# Shaping a minibinder for CyaY, change by change

The target is the iron-sulfur cluster assembly protein CyaY from Gammaproteobacteria: MSLSNSQFHDLVDTTQINLEDIIDNSDVDIDIENSAGILTLTFENQHQLILSRQEPLKQLWLADRTGGFHFDYDSSQTAWYCAGTEQTLGQMLSDILLAHTQHNFDLSSL

The starting design is a 69-residue minibinder: MPITREDLKELVKFPIKLAKERGDYNDGNLKFARRLKRKGPSKLTPAERALARMWLELYYKRKKEEAQQ

In silico complex, binder last:
């Protein structure tokens, strides 16, 4: 029911790897940097999106030019969920990537 | 609210504390926080500024909770 530290990191790592794979398999030009588990996307307009993690809170964090967002893992949806926006990580990332790249990414698997 | 140089100095304290507790000085949060401190407040991108604010809010919340115990 509650996540162990190891389970939490595995979930975040899997989420980040899946996102990287989806972007890398697209023809869209997004710069990806992963440094010790913090993932930074840089778009052609030089705007950035940062995915990081907070182990004590068991949260995945997203930061972009509009603000910062906290995601808790919701086992009923099998997805990271942000209560503040009432969206999953996949929903938010799809919206953000569409705005920056004009490409519709299917990120429902995140 | 602008991020100040003093804010960046405080921000690094939280990842250092966590790295010490875990024994993991290669922690990504620590590395990233140190990079932001080196860049300084005028060079942060909007995304980096948002992340720094998230860290500062957590840091001060935990500091307040510790002082109340």
């Amino acid at each position: 029911m509650s996540l162990s530290n190891s389970q939490f990191h595995d979930l975040v790592d899997t989420t980040q790897i899946n996102l990287e794979d989806i972007i890398d398999n697209s023809d869209v030009d997004i710069d990806i940097e992963n440094s010790a588990g913090i993932l930074t996307l840089t778009f052609e307009n030089q705007h950035q999106l940062i995915l990081s993690r907070q182990e004590p809170l068991k949260q995945l964090w997203l930061a972009d030019r509009t603000g910062g967002f906290h995601f808790d893992y919701d086992s009923s949806q099998t997805a990271w969920y942000c209560a503040g926006t009432e969206q999953t990580l996949g929903q938010m990332l799809s919206d953000i990537l569409l705005a920056h790249t004009q490409h519709n990414f299917d990120l429902s698997s995140l | 609210m602008p991020i100040t140089r003093e804010d960046l100095k405080e921000l690094v304290k939280f990842p250092i504390k966590l790295a010490k507790e875990r024994g993991d000085y290669n922690d990504g949060n620590l590395k990233f926080a140190r990079r932001l401190k080196r860049k300084g407040p005028s060079k942060l991108t909007p995304a980096e500024r948002a992340l720094a604010r998230m860290w500062l809010e957590l840091y001060y919340k935990r500091k307040k909770e510790e002082a109340q115990q």

The site is mostly a face of CyaY's β-sheet, including I38, Q48, I50 and W61, bordered by a short helix carrying E55, P56 and L57. The binder lays its third helix across the sheet, with further contacts from its first two helices and a loop. Every structure and outcome here is computed, and none has been checked by experiment.

## 1. Y60K

The Y60K variant should bind about as well as the starting design. Neither tyrosine nor lysine at this helix 3 position makes steady contact with CyaY, which probably explains the indifference. The starting design remains the best design so far.

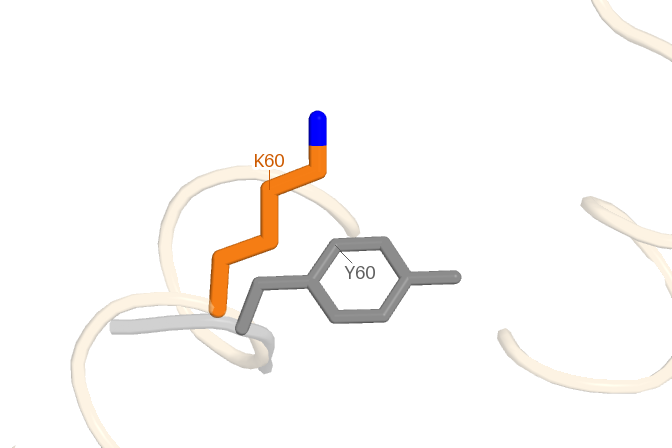
Y60K, with the old side chain in gray and the new one in orange; target residues would be blue, but none is close enough to draw. Only one of the repeated predictions is pictured each time, with dashes for its possible hydrogen bonds; the text counts only contacts that most of the models share.

## 2. N29W + W55L

Predicted binding with N29W + W55L worsens sharply. The binder's N29, in helix 2, hydrogen-bonds to the backbone of target R53, whereas tryptophan only grazes target I38. In helix 3, leucine still rests against target W61, as the larger W55 did. The lost hydrogen bond is the likelier culprit, though the pair cannot be separated. Both changes are dropped.

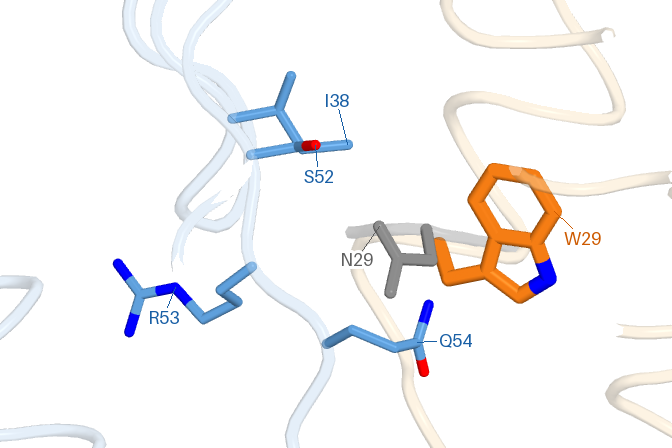
N29W beside target I38, S52, R53 and Q54.

## 3. L58K

Introducing L58K greatly lowers the modelled affinity. The binder's L58, in helix 3, nestles against target Q54, L57 and W61. Lysine keeps the last two but loses Q54, and it brings a charge to a greasy patch, where shedding water is probably costly. Leucine stays.

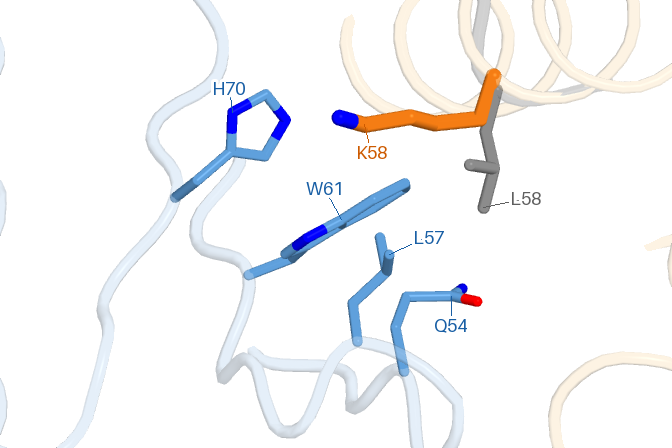
L58K with target Q54, L57, W61 and H70.

## 4. L18H + F32V

There is reason to expect that L18H + F32V makes binding neither stronger nor weaker. In helix 1, histidine meets target P56 as leucine did. In helix 2, valine keeps phenylalanine's contact with target I38 but falls short of I50. Meanwhile, target Q54 trades binder L58 for W55 as a partner. The aromatic ring at 32 seems dispensable, but the pair is not adopted.

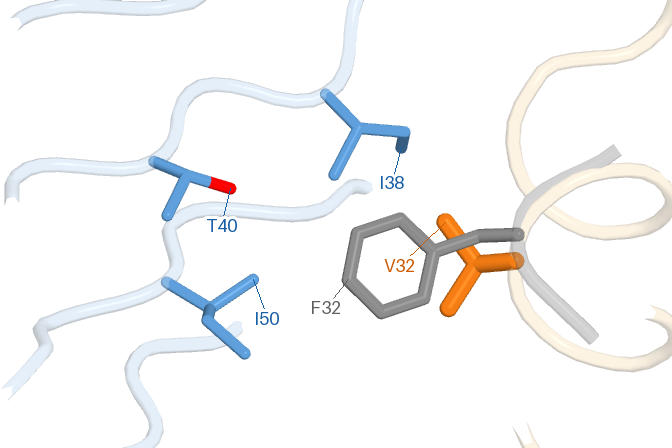
F32V next to target I38, T40 and I50.

## 5. G28S

Our calculations indicate that G28S disfavors complex formation. The binder's G28, in helix 2, only brushes target S35, A36 and I38. Serine presses against A36 and I38 and hydrogen-bonds to the A36 backbone, so the contacts alone do not explain the loss. Perhaps this close approach leaves too little room for a side chain. Glycine stays.

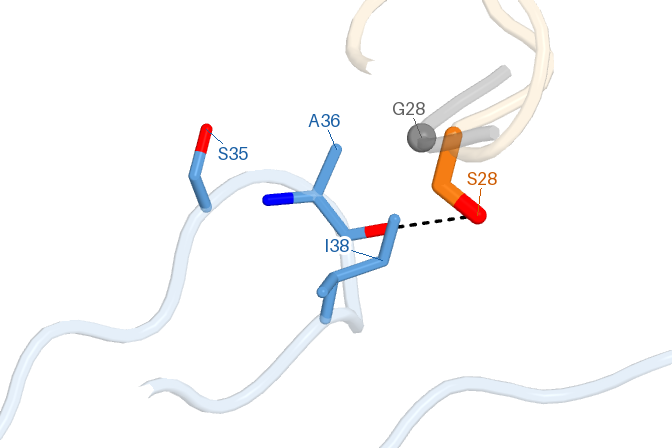
G28S facing target S35, A36 and I38.

## 6. F32D + A47E

The F32D + A47E variant should bind far less tightly than the best design so far. The model can no longer place the binder with confidence. Before, binder F32 covered target I38 and I50, while A47 in helix 3 tucked against target Q48, I50 and D64. Both changes bring negative charge to hydrophobic surface, and the glutamate may also be repelled by D64. Either could be responsible, and neither is kept.

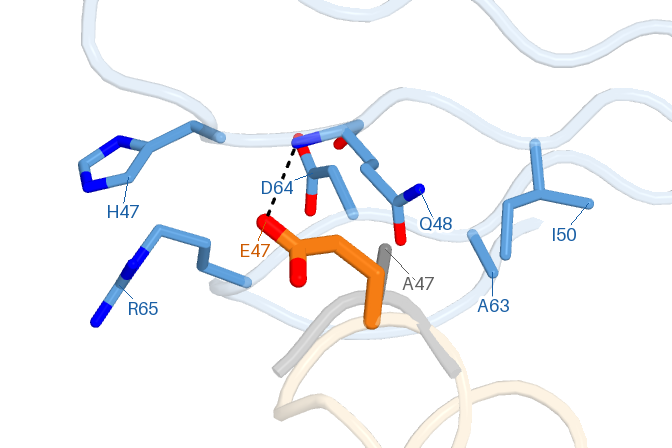
A47E among target H47, Q48, I50, A63, D64 and R65.

## 7. P15Q

Predicted binding with P15Q improves. Neither residue at this helix 1 position has a steady partner on the target, and binder L18 actually loses its contact with target P56, so the interface offers no explanation. Proline interrupts a helix's backbone hydrogen bonding, and glutamine may let this one form more regularly. This variant becomes the best design so far.

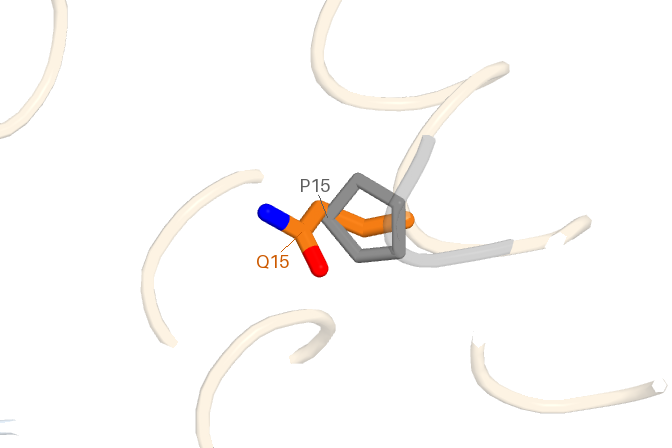
P15Q, with no target residue near enough to be drawn.

## 8. N29T + P46A

Introducing N29T + P46A cuts the computed affinity steeply. Threonine is polar but shorter than asparagine: it loses the hydrogen bond to the target's R53 backbone and only skims I38 and R53. Alanine, at the start of helix 3, keeps proline's contact with target R65. Suspicion again falls on position 29, and the pair is discarded.

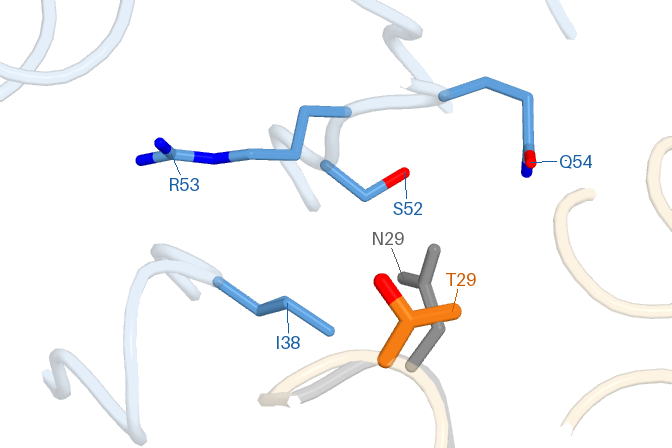
N29T near target I38, S52, R53 and Q54.

## 9. T45S + E48Q

We can expect T45S + E48Q to weaken binding. The binder's T45, in the loop before helix 3, both hydrogen-bonds to and leans on target Q48. Serine, lacking the methyl group, keeps only the bond. At binder position 48, glutamate lightly touched target Q48 and I50, while glutamine settles against I50. The missing methyl or the missing charge could account for the decline. Neither change is kept.

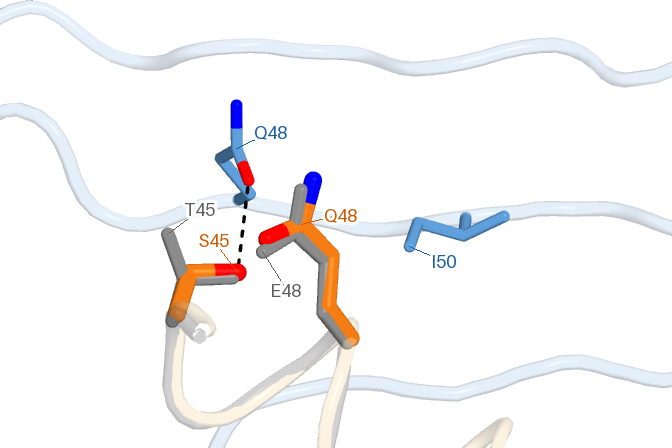
T45S + E48Q opposite target Q48 and I50.

## 10. A47K + M54L

The calculations indicate that A47K + M54L strongly disfavors the complex, and no reliable binding arrangement emerges. Lysine is much longer than the alanine that fitted against target Q48, I50 and D64. Branched leucine may not follow the path of flexible M54, which stretched from helix 3 across target W61, G68, F69 and H70. The blame cannot be divided, and both are dropped.

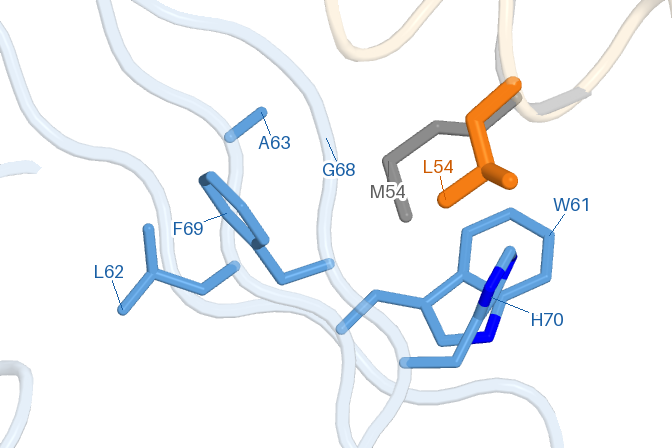
M54L, with the variant laid onto the earlier design's pose, beside target W61, L62, A63, G68, F69 and H70.

## 11. A47Y + L58W

The A47Y + L58W variant should bind much less tightly than the best design so far. Its position on CyaY is uncertain too. Large rings replace the binder alanine against target Q48, I50 and D64 and the leucine against target Q54, L57 and W61, plausibly prying helix 3 off the sheet. Glutamate, lysine and tyrosine at 47 all accompany an uncertain pose, suggesting a size limit, although each comes with a second change. The pair is set aside.

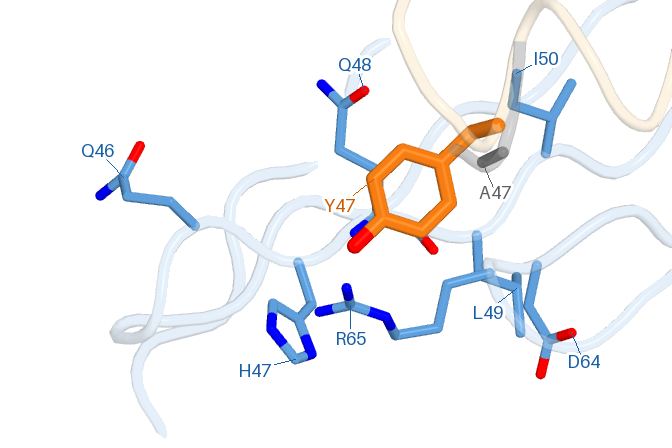
A47Y with target Q46, H47, Q48, L49, I50, D64 and R65.

## 12. N29L

Predicted binding with N29L falls sharply. Leucine is close to asparagine in size and makes contact with target I38, but its side chain cannot hydrogen-bond to the target's R53 backbone. This change isolates position 29 and agrees with the tryptophan and threonine variants: that bond appears to be an anchor that hydrophobic contact does not replace. Asparagine stays.

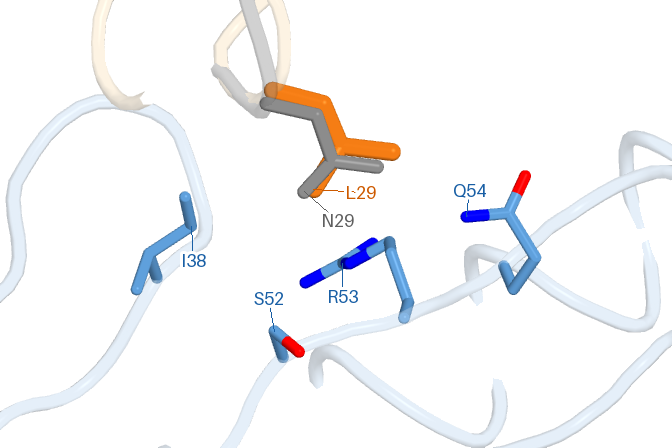
N29L alongside target I38, S52, R53 and Q54.

## 13. Y25E + P46E

Introducing Y25E + P46E raises the predicted affinity. Glutamate at binder position 46 retains the contact with target R65 and adds a salt bridge to it, while binder A50 gains contact with target A63. Loop position 25 has no steady target contact before or after. The charge pair is an appealing explanation, but an indirect contribution from Y25E is possible. Both changes join the best design so far.

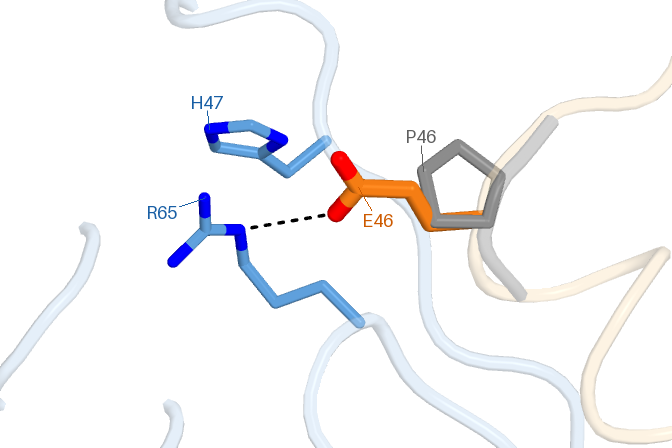
P46E near target H47 and R65.

## 14. A50T

A50T is expected to leave binding about where it is. Threonine in helix 3 keeps alanine's contacts with target A63 and G67 and adds a hydrogen bond to the target's D64 backbone. However, binder M54 loses touch with target H70, and the gain and loss may cancel. Alanine is retained.

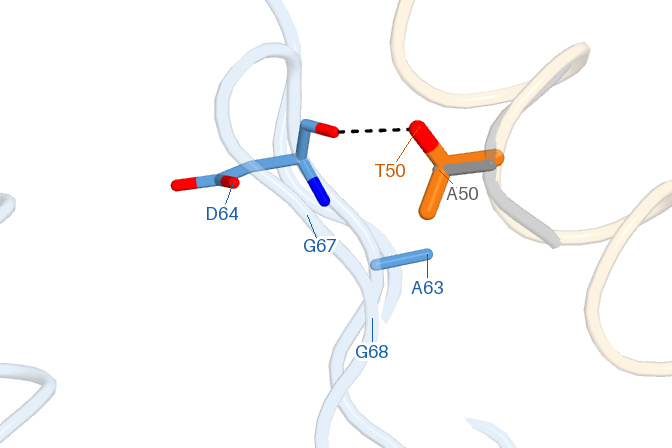
A50T against target A63, D64, G67 and G68.

## 15. R22K + K31E

Our calculations indicate that R22K + K31E is roughly neutral toward complex formation. In helix 1, lysine still lies against target E55 but lacks arginine's salt bridge. In helix 2, glutamate gives up lysine's faint contacts with target S35 and A36, and elsewhere binder A50 loses target A63. The E55 salt bridge seems to matter little. Neither change is carried forward.

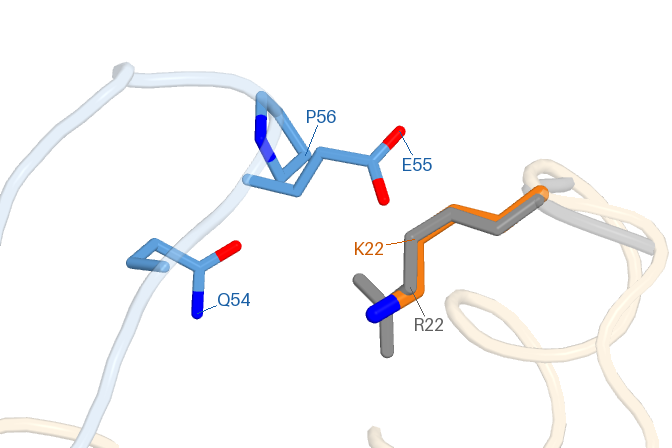
R22K by target Q54, E55 and P56.

## 16. K31R + M54Q

The K31R + M54Q variant should bind far more weakly than the best design so far. Arginine at 31 makes firmer contact with target A36. Glutamine at binder position 54 stays against target W61 and G68 and hydrogen-bonds to H70, but loses methionine's packing on F69 and H70. A polar amide probably suits this aromatic neighborhood poorly, though K31R may share the blame. Both are dropped.

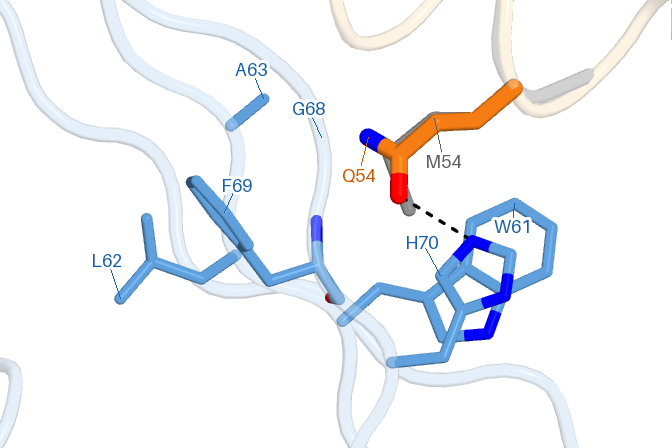
M54Q with target W61, L62, A63, G68, F69 and H70.

## 17. R22I + F32L

Modelled binding with R22I + F32L improves. Isoleucine gives up the salt bridge to target E55 but rests against both E55 and P56, whose ring suits a nonpolar partner. Leucine at 32, like valine earlier, holds target I38 and lets go of I50. Binder E46 also loses its salt bridge to target R65, and binder A50 its contact with target A63. Better hydrophobic fit may outweigh these losses, but neither change can claim the credit alone. Both are kept.

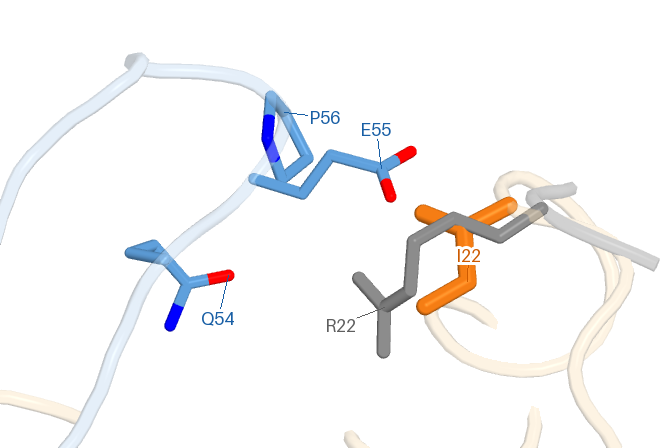
R22I beside target Q54, E55 and P56.

## What CyaY wants from a binder

The best design overall carries P15Q + R22I + Y25E + F32L + P46E. It is predicted to bind far better than the starting design, with a confidently modelled interface.

Its sequence is: MPITREDLKELVKFQIKLAKEIGDENDGNLKLARRLKRKGPSKLTEAERALARMWLELYYKRKKEEAQQ

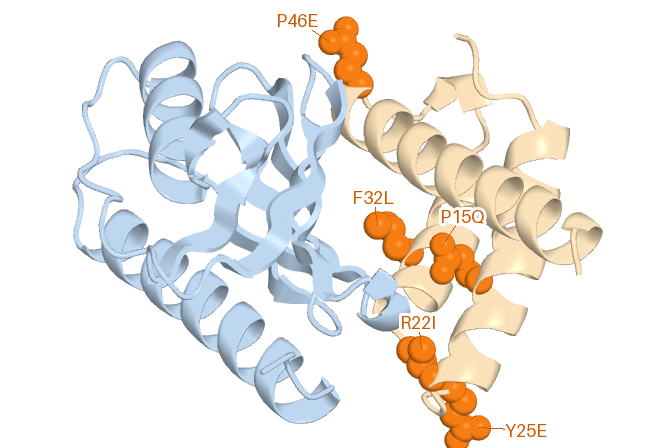
The final complex, with the target in pale blue, the binder in pale orange and side chains that differ from the start as orange spheres.

The predictions favor asparagine at binder position 29, bonded to the target's R53 backbone, and a snug, nonpolar face on helix 3. That face has little A47 against target Q48, I50 and D64, L51 on target I50, and M54, W55 and L58 around target W61. The evidence is clearest for N29 and L58, which are each changed alone.

Around this core, the models favor glycine at binder position 28, threonine at 45 beside target Q48, and glutamine over proline at 15. Medium-sized hydrophobic side chains suit 22, against target E55 and P56, and 32, against target I38. Glutamate suits 46, beside target R65, although its salt bridge does not persist. The final model also bonds binder K31 to target S35 and pairs binder R35 with target E33.

The predictions argue against losing the hydrogen bond at binder position 29, putting charge at 58 and, more tentatively, adding bulk at 47 or polarity at 54. An extra hydrogen bond is no guarantee of progress: those gained at 28, 50 and 54 all come without any predicted improvement.